The target is an SCP2 domain-containing protein from Candidatus Lokiarchaeota.

Target sequence: MSFPKTEVRRGFAGMLWMQMERLNRNDKFKELYKDAKLTILYNLTDQPYGALIIVDKGTINVKHVKNDKETLKNQKVDASMSCRAELFFVLGGGQMSKIRMMGKMLTGKLKIKGAKKMQELQKIMALLG

Starting minibinder: MYSKEELIEILKKAFKKYMGGDPENFEEYLKYLPYESLIKLYRKVKKNPKRFFKYFLIGFFSSQ

Backbone model:
């Protein structure tokens, strides 16, 4: 399925889509997740848009979501991660120690809901490698 | 010392080189970062751009 970049995938969501869209052509992903339903929110608290990752019946989609309280509150998701945008590229670079990560969680700078479902996303992302 | 605008252009160029795509969404992400964050990002990309862009969006939820 093809989606216009600028209408549904602004900013961070567009960046995620660039890496994830090829999963829709990955036979292993399609077979492993043919019966799956998984929705995950990446909430970047200092960006105008976060990202919603939707795995549904062997397909994956990424859409932006506006960063406002009512829109985010109304998202029905299996898991979410909330932090400032800077933290994502620190986490993505693999440069944050476990101790520093726990400190961010204890001070409220990194909020994770649904850690088990986040681990499932980790397995999905490994199929890109 | 680079200005914010110069850092964004340098980072867009690196994105295009290593990701092979349109940097428009990366630029939108970058312009809401404060200058101090752009400096940190520039240093990470400069140090190992291939590794940075390979793992940029995977985060701590990935085994690498």
């Amino acid at each position: 399925m093809s989606f216009p970049k600028t209408e549904v995938r602004r900013g961070f969501a567009g960046m995620l889509w660039m890496q994830m869209e090829r999963l829709n052509r990955n036979d292993k992903f399609k077979e492993l997740y043919k019966d799956a339903k998984l929705t995950i929110l990446y909430n970047l608290t200092d960006q105008p848009y976060g990202a919603l990752i939707i795995v549904d019946k062997g397909t994956i989609n990424v859409k932006h979501v506006k960063n406002d309280k009512e829109t985010l509150k109304n998202q029905k998701v299996d898991a979410s991660m909330s932090c400032r945008a800077e933290l994502f590229f620190v986490l993505g670079g693999g440069q944050m120690s476990k101790i520093r990560m726990m400190g961010k969680m204890l001070t409220g700078k990194l909020k994770i809901k649904g850690a088990k479902k986040m681990q499932e996303l980790q397995k999905i992302m490994a199929l890109l490698g | 010392m680079y200005s914010k605008e110069e850092l964004i252009e340098i980072l867009k160029k690196a994105f295009k080189k290593y990701m092979g795509g349109d940097p428009e969404n990366f630029e939108e992400y970058l312009k809401y970062l404060p200058y101090e964050s752009l400096i940190k990002l520039y240093r990470k990309v400069k140090k190992n751009p291939k590794r940075f862009f390979k793992y940029f969006l995977i985060g701590f939820f990935s085994s690498q």

Every structure and binding outcome here is computed, and none has been measured.

## Variant 1: L41V

What happens with L41V, a shorter side chain in the binder's third helix?

Result: Predicted affinity is lower, so Leu41 stays. Valine still touches the target's Phe89, as leucine does, but binder Leu57 loses contact with target Met15. The smaller side chain may fit less snugly against the ring.

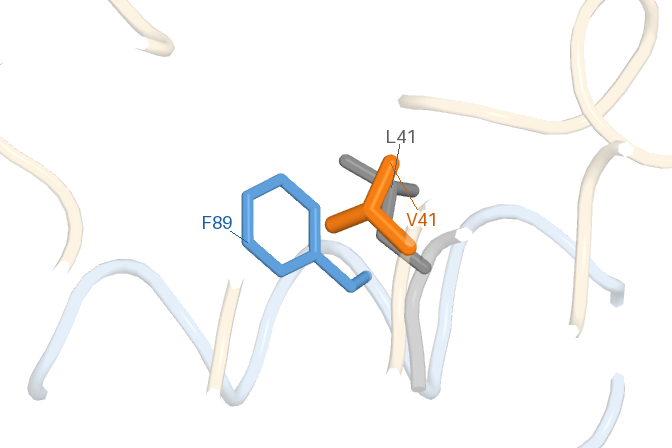
L41V beside target Phe89, with the old side chain gray, the new one orange and the target blue. Each close-up shows one of several predicted models, with close polar atoms joined by dashes; the discussion ignores those that don't recur across predictions.

## Variant 2: L41I and F61N

How does L41I fare together with F61N in the binder's C-terminal loop?

Result: The pair scores below the starting design and is dropped. Ile41 keeps the contact with target Phe89. Binder Phe61 lies against target Met81 and Met118 and makes a backbone hydrogen bond to Gln122, whereas Asn61 only grazes Gln122. Binder Leu57 again loses target Met15. Lost hydrophobic packing is a plausible cause, though neither swap is isolated.

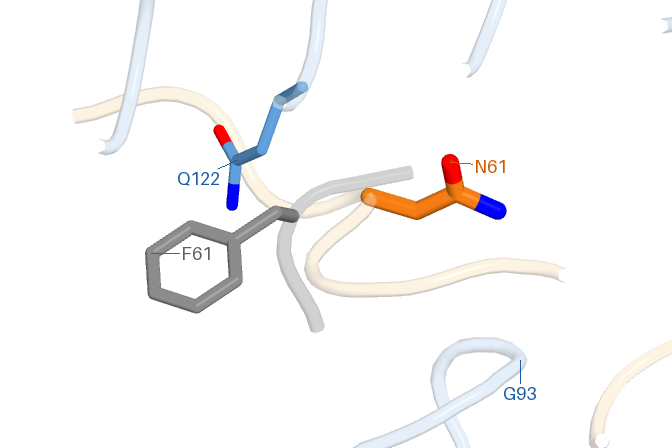
F61N near target Gly93 and Gln122, with the old binder overlaid on the new pose.

## Variant 3: F26N and L57F

What follows from F26N in the binder's second helix and L57F in its fourth?

Result: The predicted effect is negative, and neither swap is kept. Originally, Phe26 touches target Met15, while Leu57 nestles among target Phe12, Met15, Leu16 and Gln19. The variant cannot be placed reliably on the target, so its contacts offer no explanation.

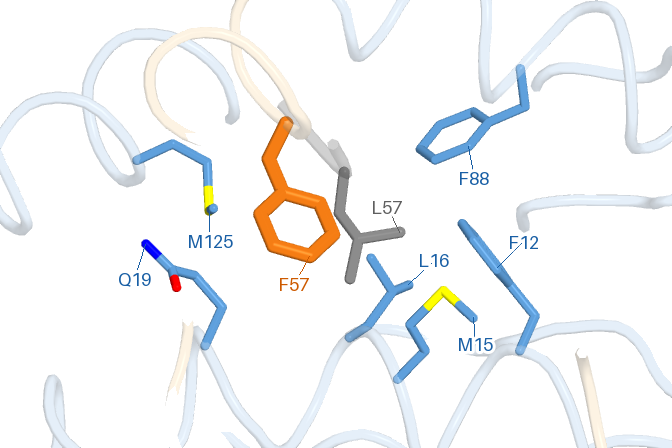
L57F with target Phe12, Met15, Leu16 and Gln19.

## Variant 4: Y32W

How does the design respond to Y32W, a larger ring in the second helix?

Result: The modelled interaction gets weaker, and Tyr32 stays. Tyrosine rests against target Pro48, a common pairing of aromatic ring and proline. Tryptophan may be too bulky here, but the variant's placement is too uncertain to tell.

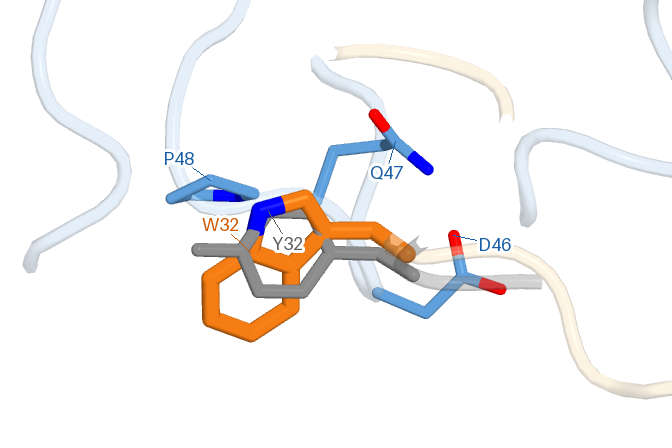
Y32W beside target Asp46, Gln47 and Pro48.

## Variant 5: Y29F and F56H

What do Y29F in the second helix and F56H in the fourth do together?

Result: Predicted affinity is about the same, so the starting design stands. Phe29 preserves tyrosine's packing against target Phe12, Met15, Gln47, Ala85 and Phe89, but lacks its hydrogen bond to the Ala85 backbone. His56 trades packing on target Met15 and Phe89 for contacts with Gly93 and Gln95, including hydrogen bonds to Gln95 and the Phe89 backbone. Gains and losses may cancel.

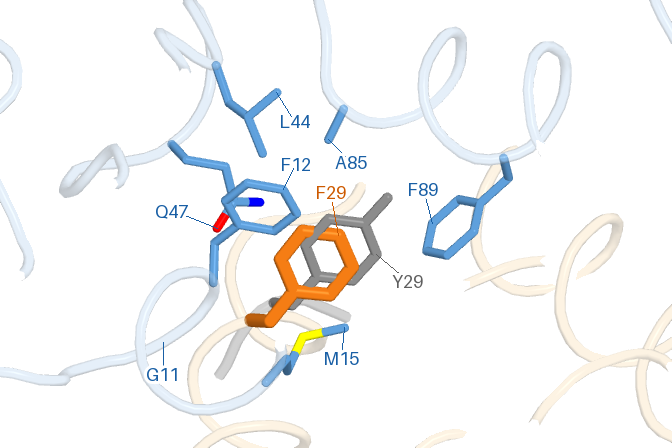
Y29F among target Phe12, Met15, Gln47, Ala85 and Phe89.

## Variant 6: S37N

What is the effect of S37N in the third helix?

Result: It scores below the best design so far and is set aside. Ser37 hydrogen-bonds to target Glu86, while asparagine touches Glu86 and Phe89 without that bond. Contacts also shift along the binder's second helix, where Tyr29 loses its backbone hydrogen bond to target Gln47. The small hydroxyl probably meets the carboxylate better than the longer amide does.

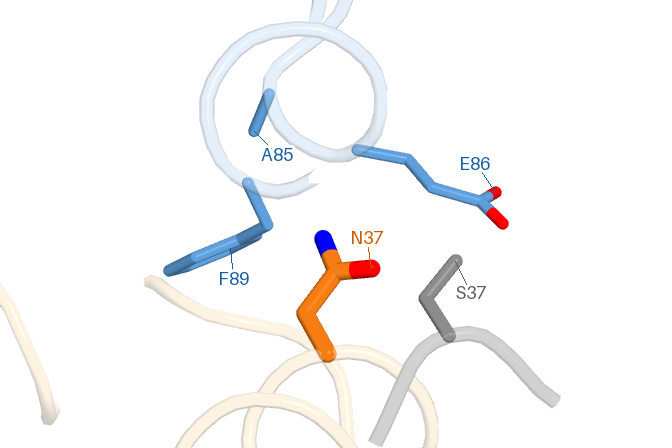
S37N with target Ala85, Glu86 and Phe89.

## Variant 7: I58K and S62K

What if I58K in the fourth helix and S62K in the following loop add positive charge?

Result: The predicted effect is roughly neutral, and the swaps are not adopted. Ile58's contact with target Met125 gives way to a lysine near the like-charged target Arg22. Ser62's backbone hydrogen bond to target Gln122 becomes a glancing touch. Both changes look unfavorable, so the contacts do not explain the tie.

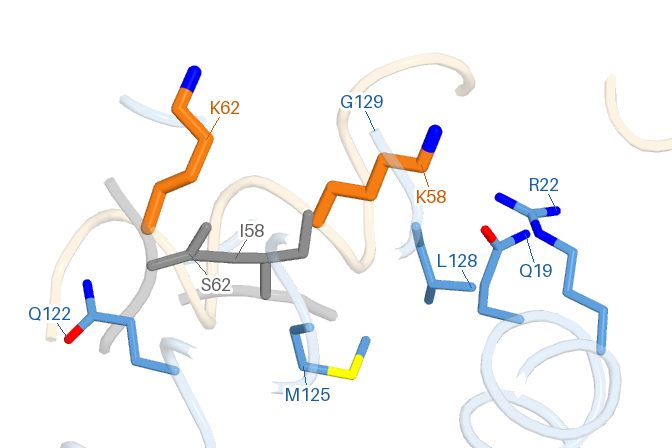
I58K and S62K near target Arg22, Gln122 and Met125.

## Variant 8: L41M

How does L41M, an unbranched side chain in the third helix, compare?

Result: Predicted affinity is higher, and this becomes the best design so far. Methionine and leucine both touch target Phe89, so no new partner explains the gain. A longer, more flexible chain bearing sulfur may settle better against the aromatic ring, which would also fit the setback with short valine.

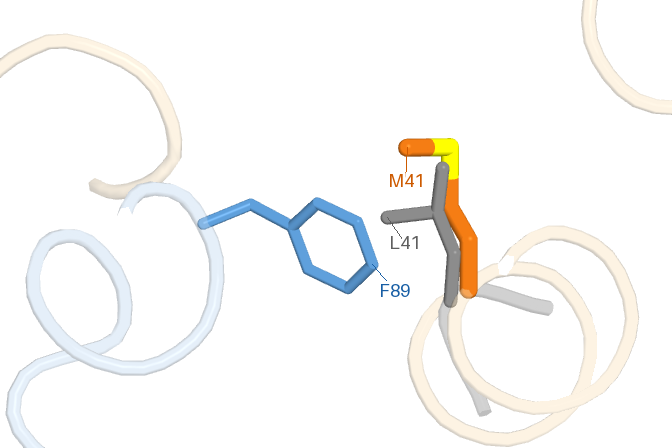
L41M beside target Phe89.

## Variant 9: F56Q

With Met41 in place, what does F56Q do in the fourth helix?

Result: The modelled interaction weakens, so Phe56 stays. Its ring lies against target Met15, whereas glutamine finds no consistent partner. Binder Leu57 also loses target Phe12 and Met15, and binder Tyr29 loses its backbone bond to target Gln47. Since histidine is tolerated alongside Y29F, a ring here may help seat neighboring residues.

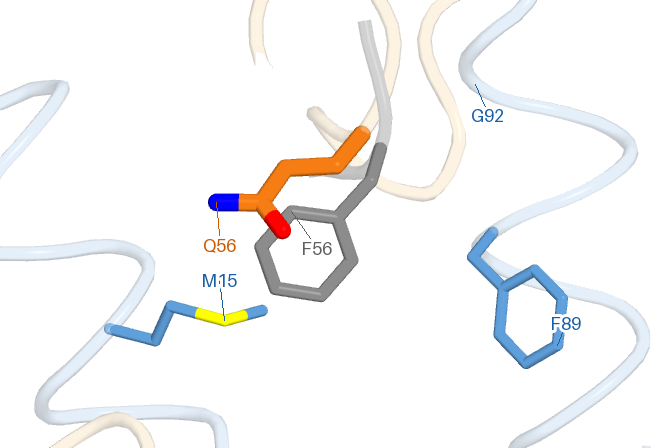
F56Q with target Met15, Phe89 and Gly92.

## Variant 10: M41S and F61Y

What comes of pairing M41S in the third helix with F61Y in the terminal loop?

Result: Predicted affinity is far lower, and both are discarded. In the best design so far, Met41 meets target Phe89, and Phe61 sits among target Tyr42, Met81, Met118 and Gln122. The variant has no dependable bound arrangement. Serine may be too small and polar, or tyrosine's hydroxyl hard to bury, but the effects cannot be separated.

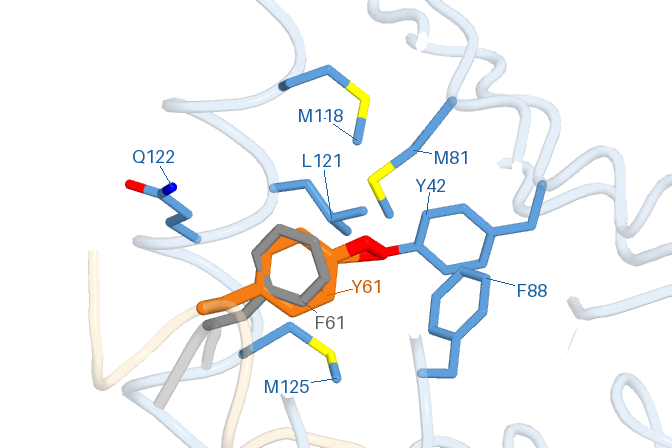
F61Y among target Tyr42, Met81, Met118 and Gln122.

## Variant 11: Y55M and F61Q

How do Y55M in the fourth helix and F61Q in the loop affect the design?

Result: The variant scores below the best design so far and is not kept. Tyr55 covers target Gly92 and Gly93, but methionine only brushes Gly92 and Gly94. Gln61 gives up phenylalanine's packing for a faint contact with target Gln122. Binder Asn25 and Lys44 lose hydrogen bonds, and binder Ile58 leaves target Met125. Removing either ring could loosen the fit.

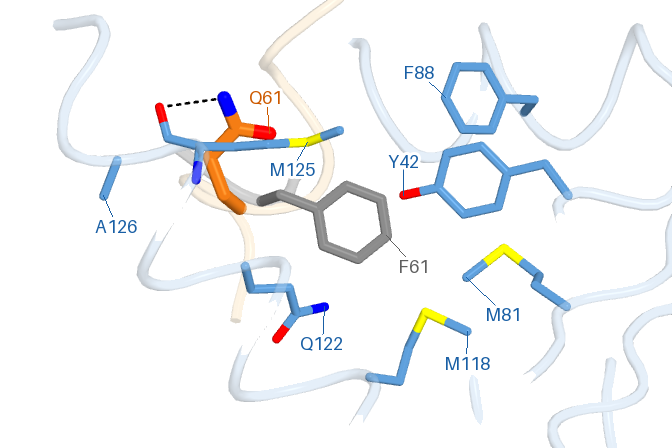
F61Q with target Tyr42, Met81, Met118 and Gln122.

## Variant 12: L57E

What happens when L57E puts a carboxylate in the fourth helix?

Result: The predicted effect is strongly negative, and Leu57 remains. Leucine fits against target Phe12, Met15 and Leu16, while glutamate merely skims Gln19. Binder Tyr29 gains contact with target Phe89, evidently too little to compensate. Burying a charge is costly, which likely keeps glutamate out of this hydrophobic patch.

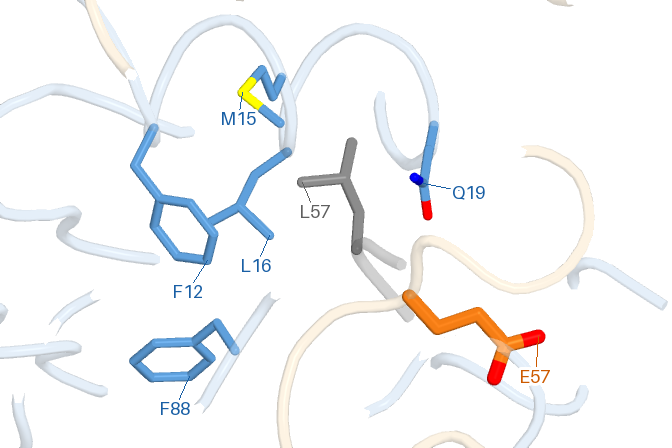
L57E near target Phe12, Met15, Leu16 and Gln19.

## Variant 13: K44M and F60I

What do K44M in the third helix and F60I in the loop produce?

Result: The modelled interaction gets much stronger, and both swaps join Met41 in the best design so far. Met44 gives up lysine's hydrogen bond to target Gln95, keeps Val90 and adds Phe89. Ile60 retains phenylalanine's contacts with target Leu91 and Met101 and also reaches Met81 and Ile112. Binder Lys40 trades its salt bridge with target Glu86 for contact with Val90. Broader hydrophobic packing probably outweighs the lost polar bonds, though neither swap can be credited alone.

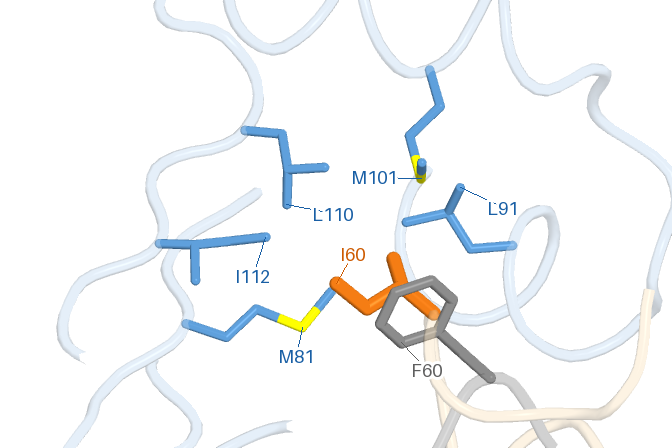
F60I among target Met81, Leu91, Met101 and Ile112, with the old binder overlaid on the new pose.

## Variant 14: S62V

On this design, what does S62V do in the terminal loop?

Result: Predicted affinity is essentially unchanged, so Ser62 stays. Serine lightly touches target Leu91, Gly92 and Gln122. Valine sits more firmly against Gln122, and binder Lys40 regains contact with target Glu86. Together with the earlier lysine, this suggests a tolerant position.

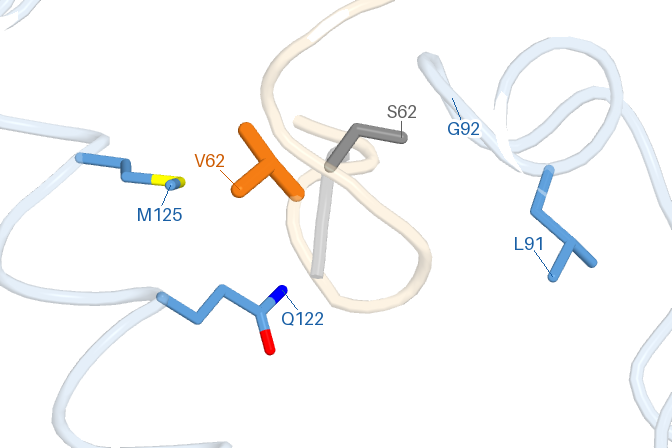
S62V near target Leu91, Gly92 and Gln122.

## Variant 15: Y29V and F56Y

How does Y29V in the second helix fare with F56Y in the fourth?

Result: The pair scores far below the best design so far and is dropped. Val29 keeps target Phe12 and Gln47 but exchanges Met15 and Ala85 for Gly11 and Phe89. Tyr56 touches target Met15 as phenylalanine does. Binder Lys40, Met44 and Tyr55 lose target Val90, Phe89 and Gly92, respectively, although Lys40 recovers its salt bridge. Losing the ring at 29 is a likely cause, but F56Y may contribute.

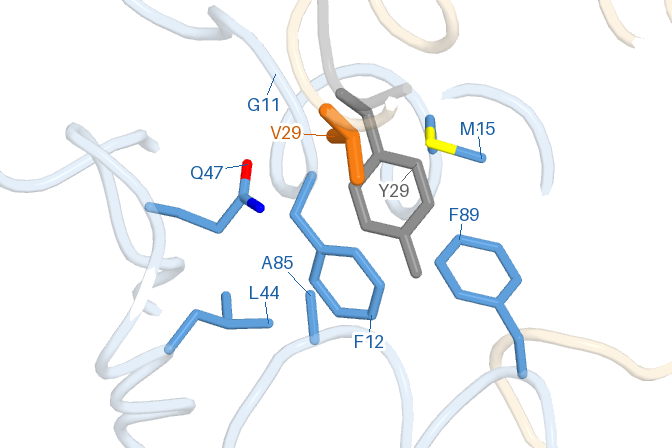
Y29V among target Gly11, Phe12, Met15, Gln47, Ala85 and Phe89.

## Variant 16: Y55H and F56L

What follows from the adjacent swaps Y55H and F56L in the fourth helix?

Result: Predicted affinity is lower, and neither is carried forward. His55 keeps target Gly92 and adds Gly93, and Leu56 still meets target Met15. Elsewhere, binder Lys40 regains its salt bridge with target Glu86, while binder Met19 loses target Met18 and binder Asn25 loses a hydrogen bond to target Arg9's backbone. These mixed changes leave the decline without a clear explanation.

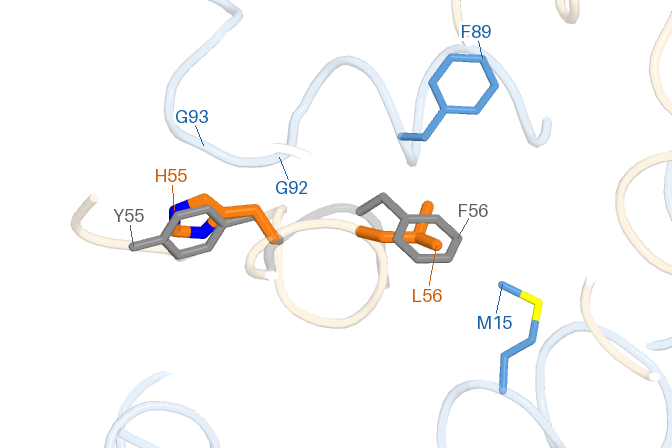
Y55H and F56L with target Met15, Phe89, Gly92 and Gly93.

## What the target wants

The best design overall carries L41M, K44M and F60I. Its predicted affinity is far higher than the starting design's, and its interface is modelled with confidence.

Final sequence: MYSKEELIEILKKAFKKYMGGDPENFEEYLKYLPYESLIKMYRMVKKNPKRFFKYFLIGIFSSQ

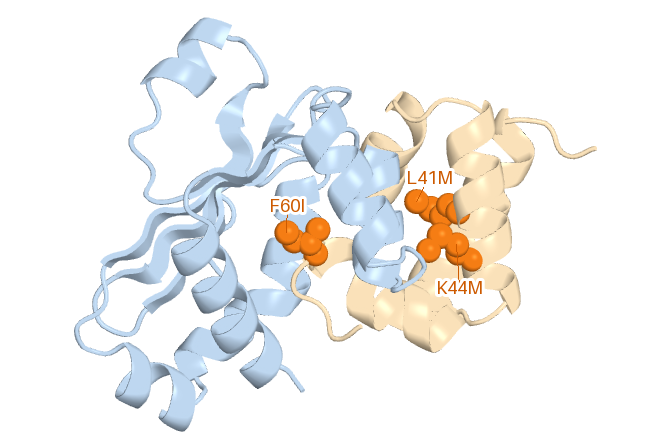
The final complex, with the target pale blue, the binder pale orange and side chains that differ from the start as orange spheres.

The predictions favor well-fitted hydrophobic side chains. Binder Leu57 covers target Phe12, Met15 and Leu16, with rings at binder positions 26, 29 and 56 also meeting Met15. Methionine is the best residue tried at binder position 41, against target Phe89. Binder Met44 and Ile60 are favored as a pair, the first on target Phe89 and Val90, the second among target Met81, Leu91, Met101 and Ile112.

They also favor keeping binder Ser37 for its hydrogen bond to target Glu86, and binder Tyr32 against target Pro48. Binder Tyr55 and Phe61 appear worth keeping, although they are only changed alongside other swaps. Position 62 seems permissive.

The swaps to avoid, by these predictions, put a negative charge at 57, glutamine at 56, a shorter side chain at 41, or larger ones at 32 and 37. Paired swaps also caution against removing the ring at 29 or adding polarity at 61.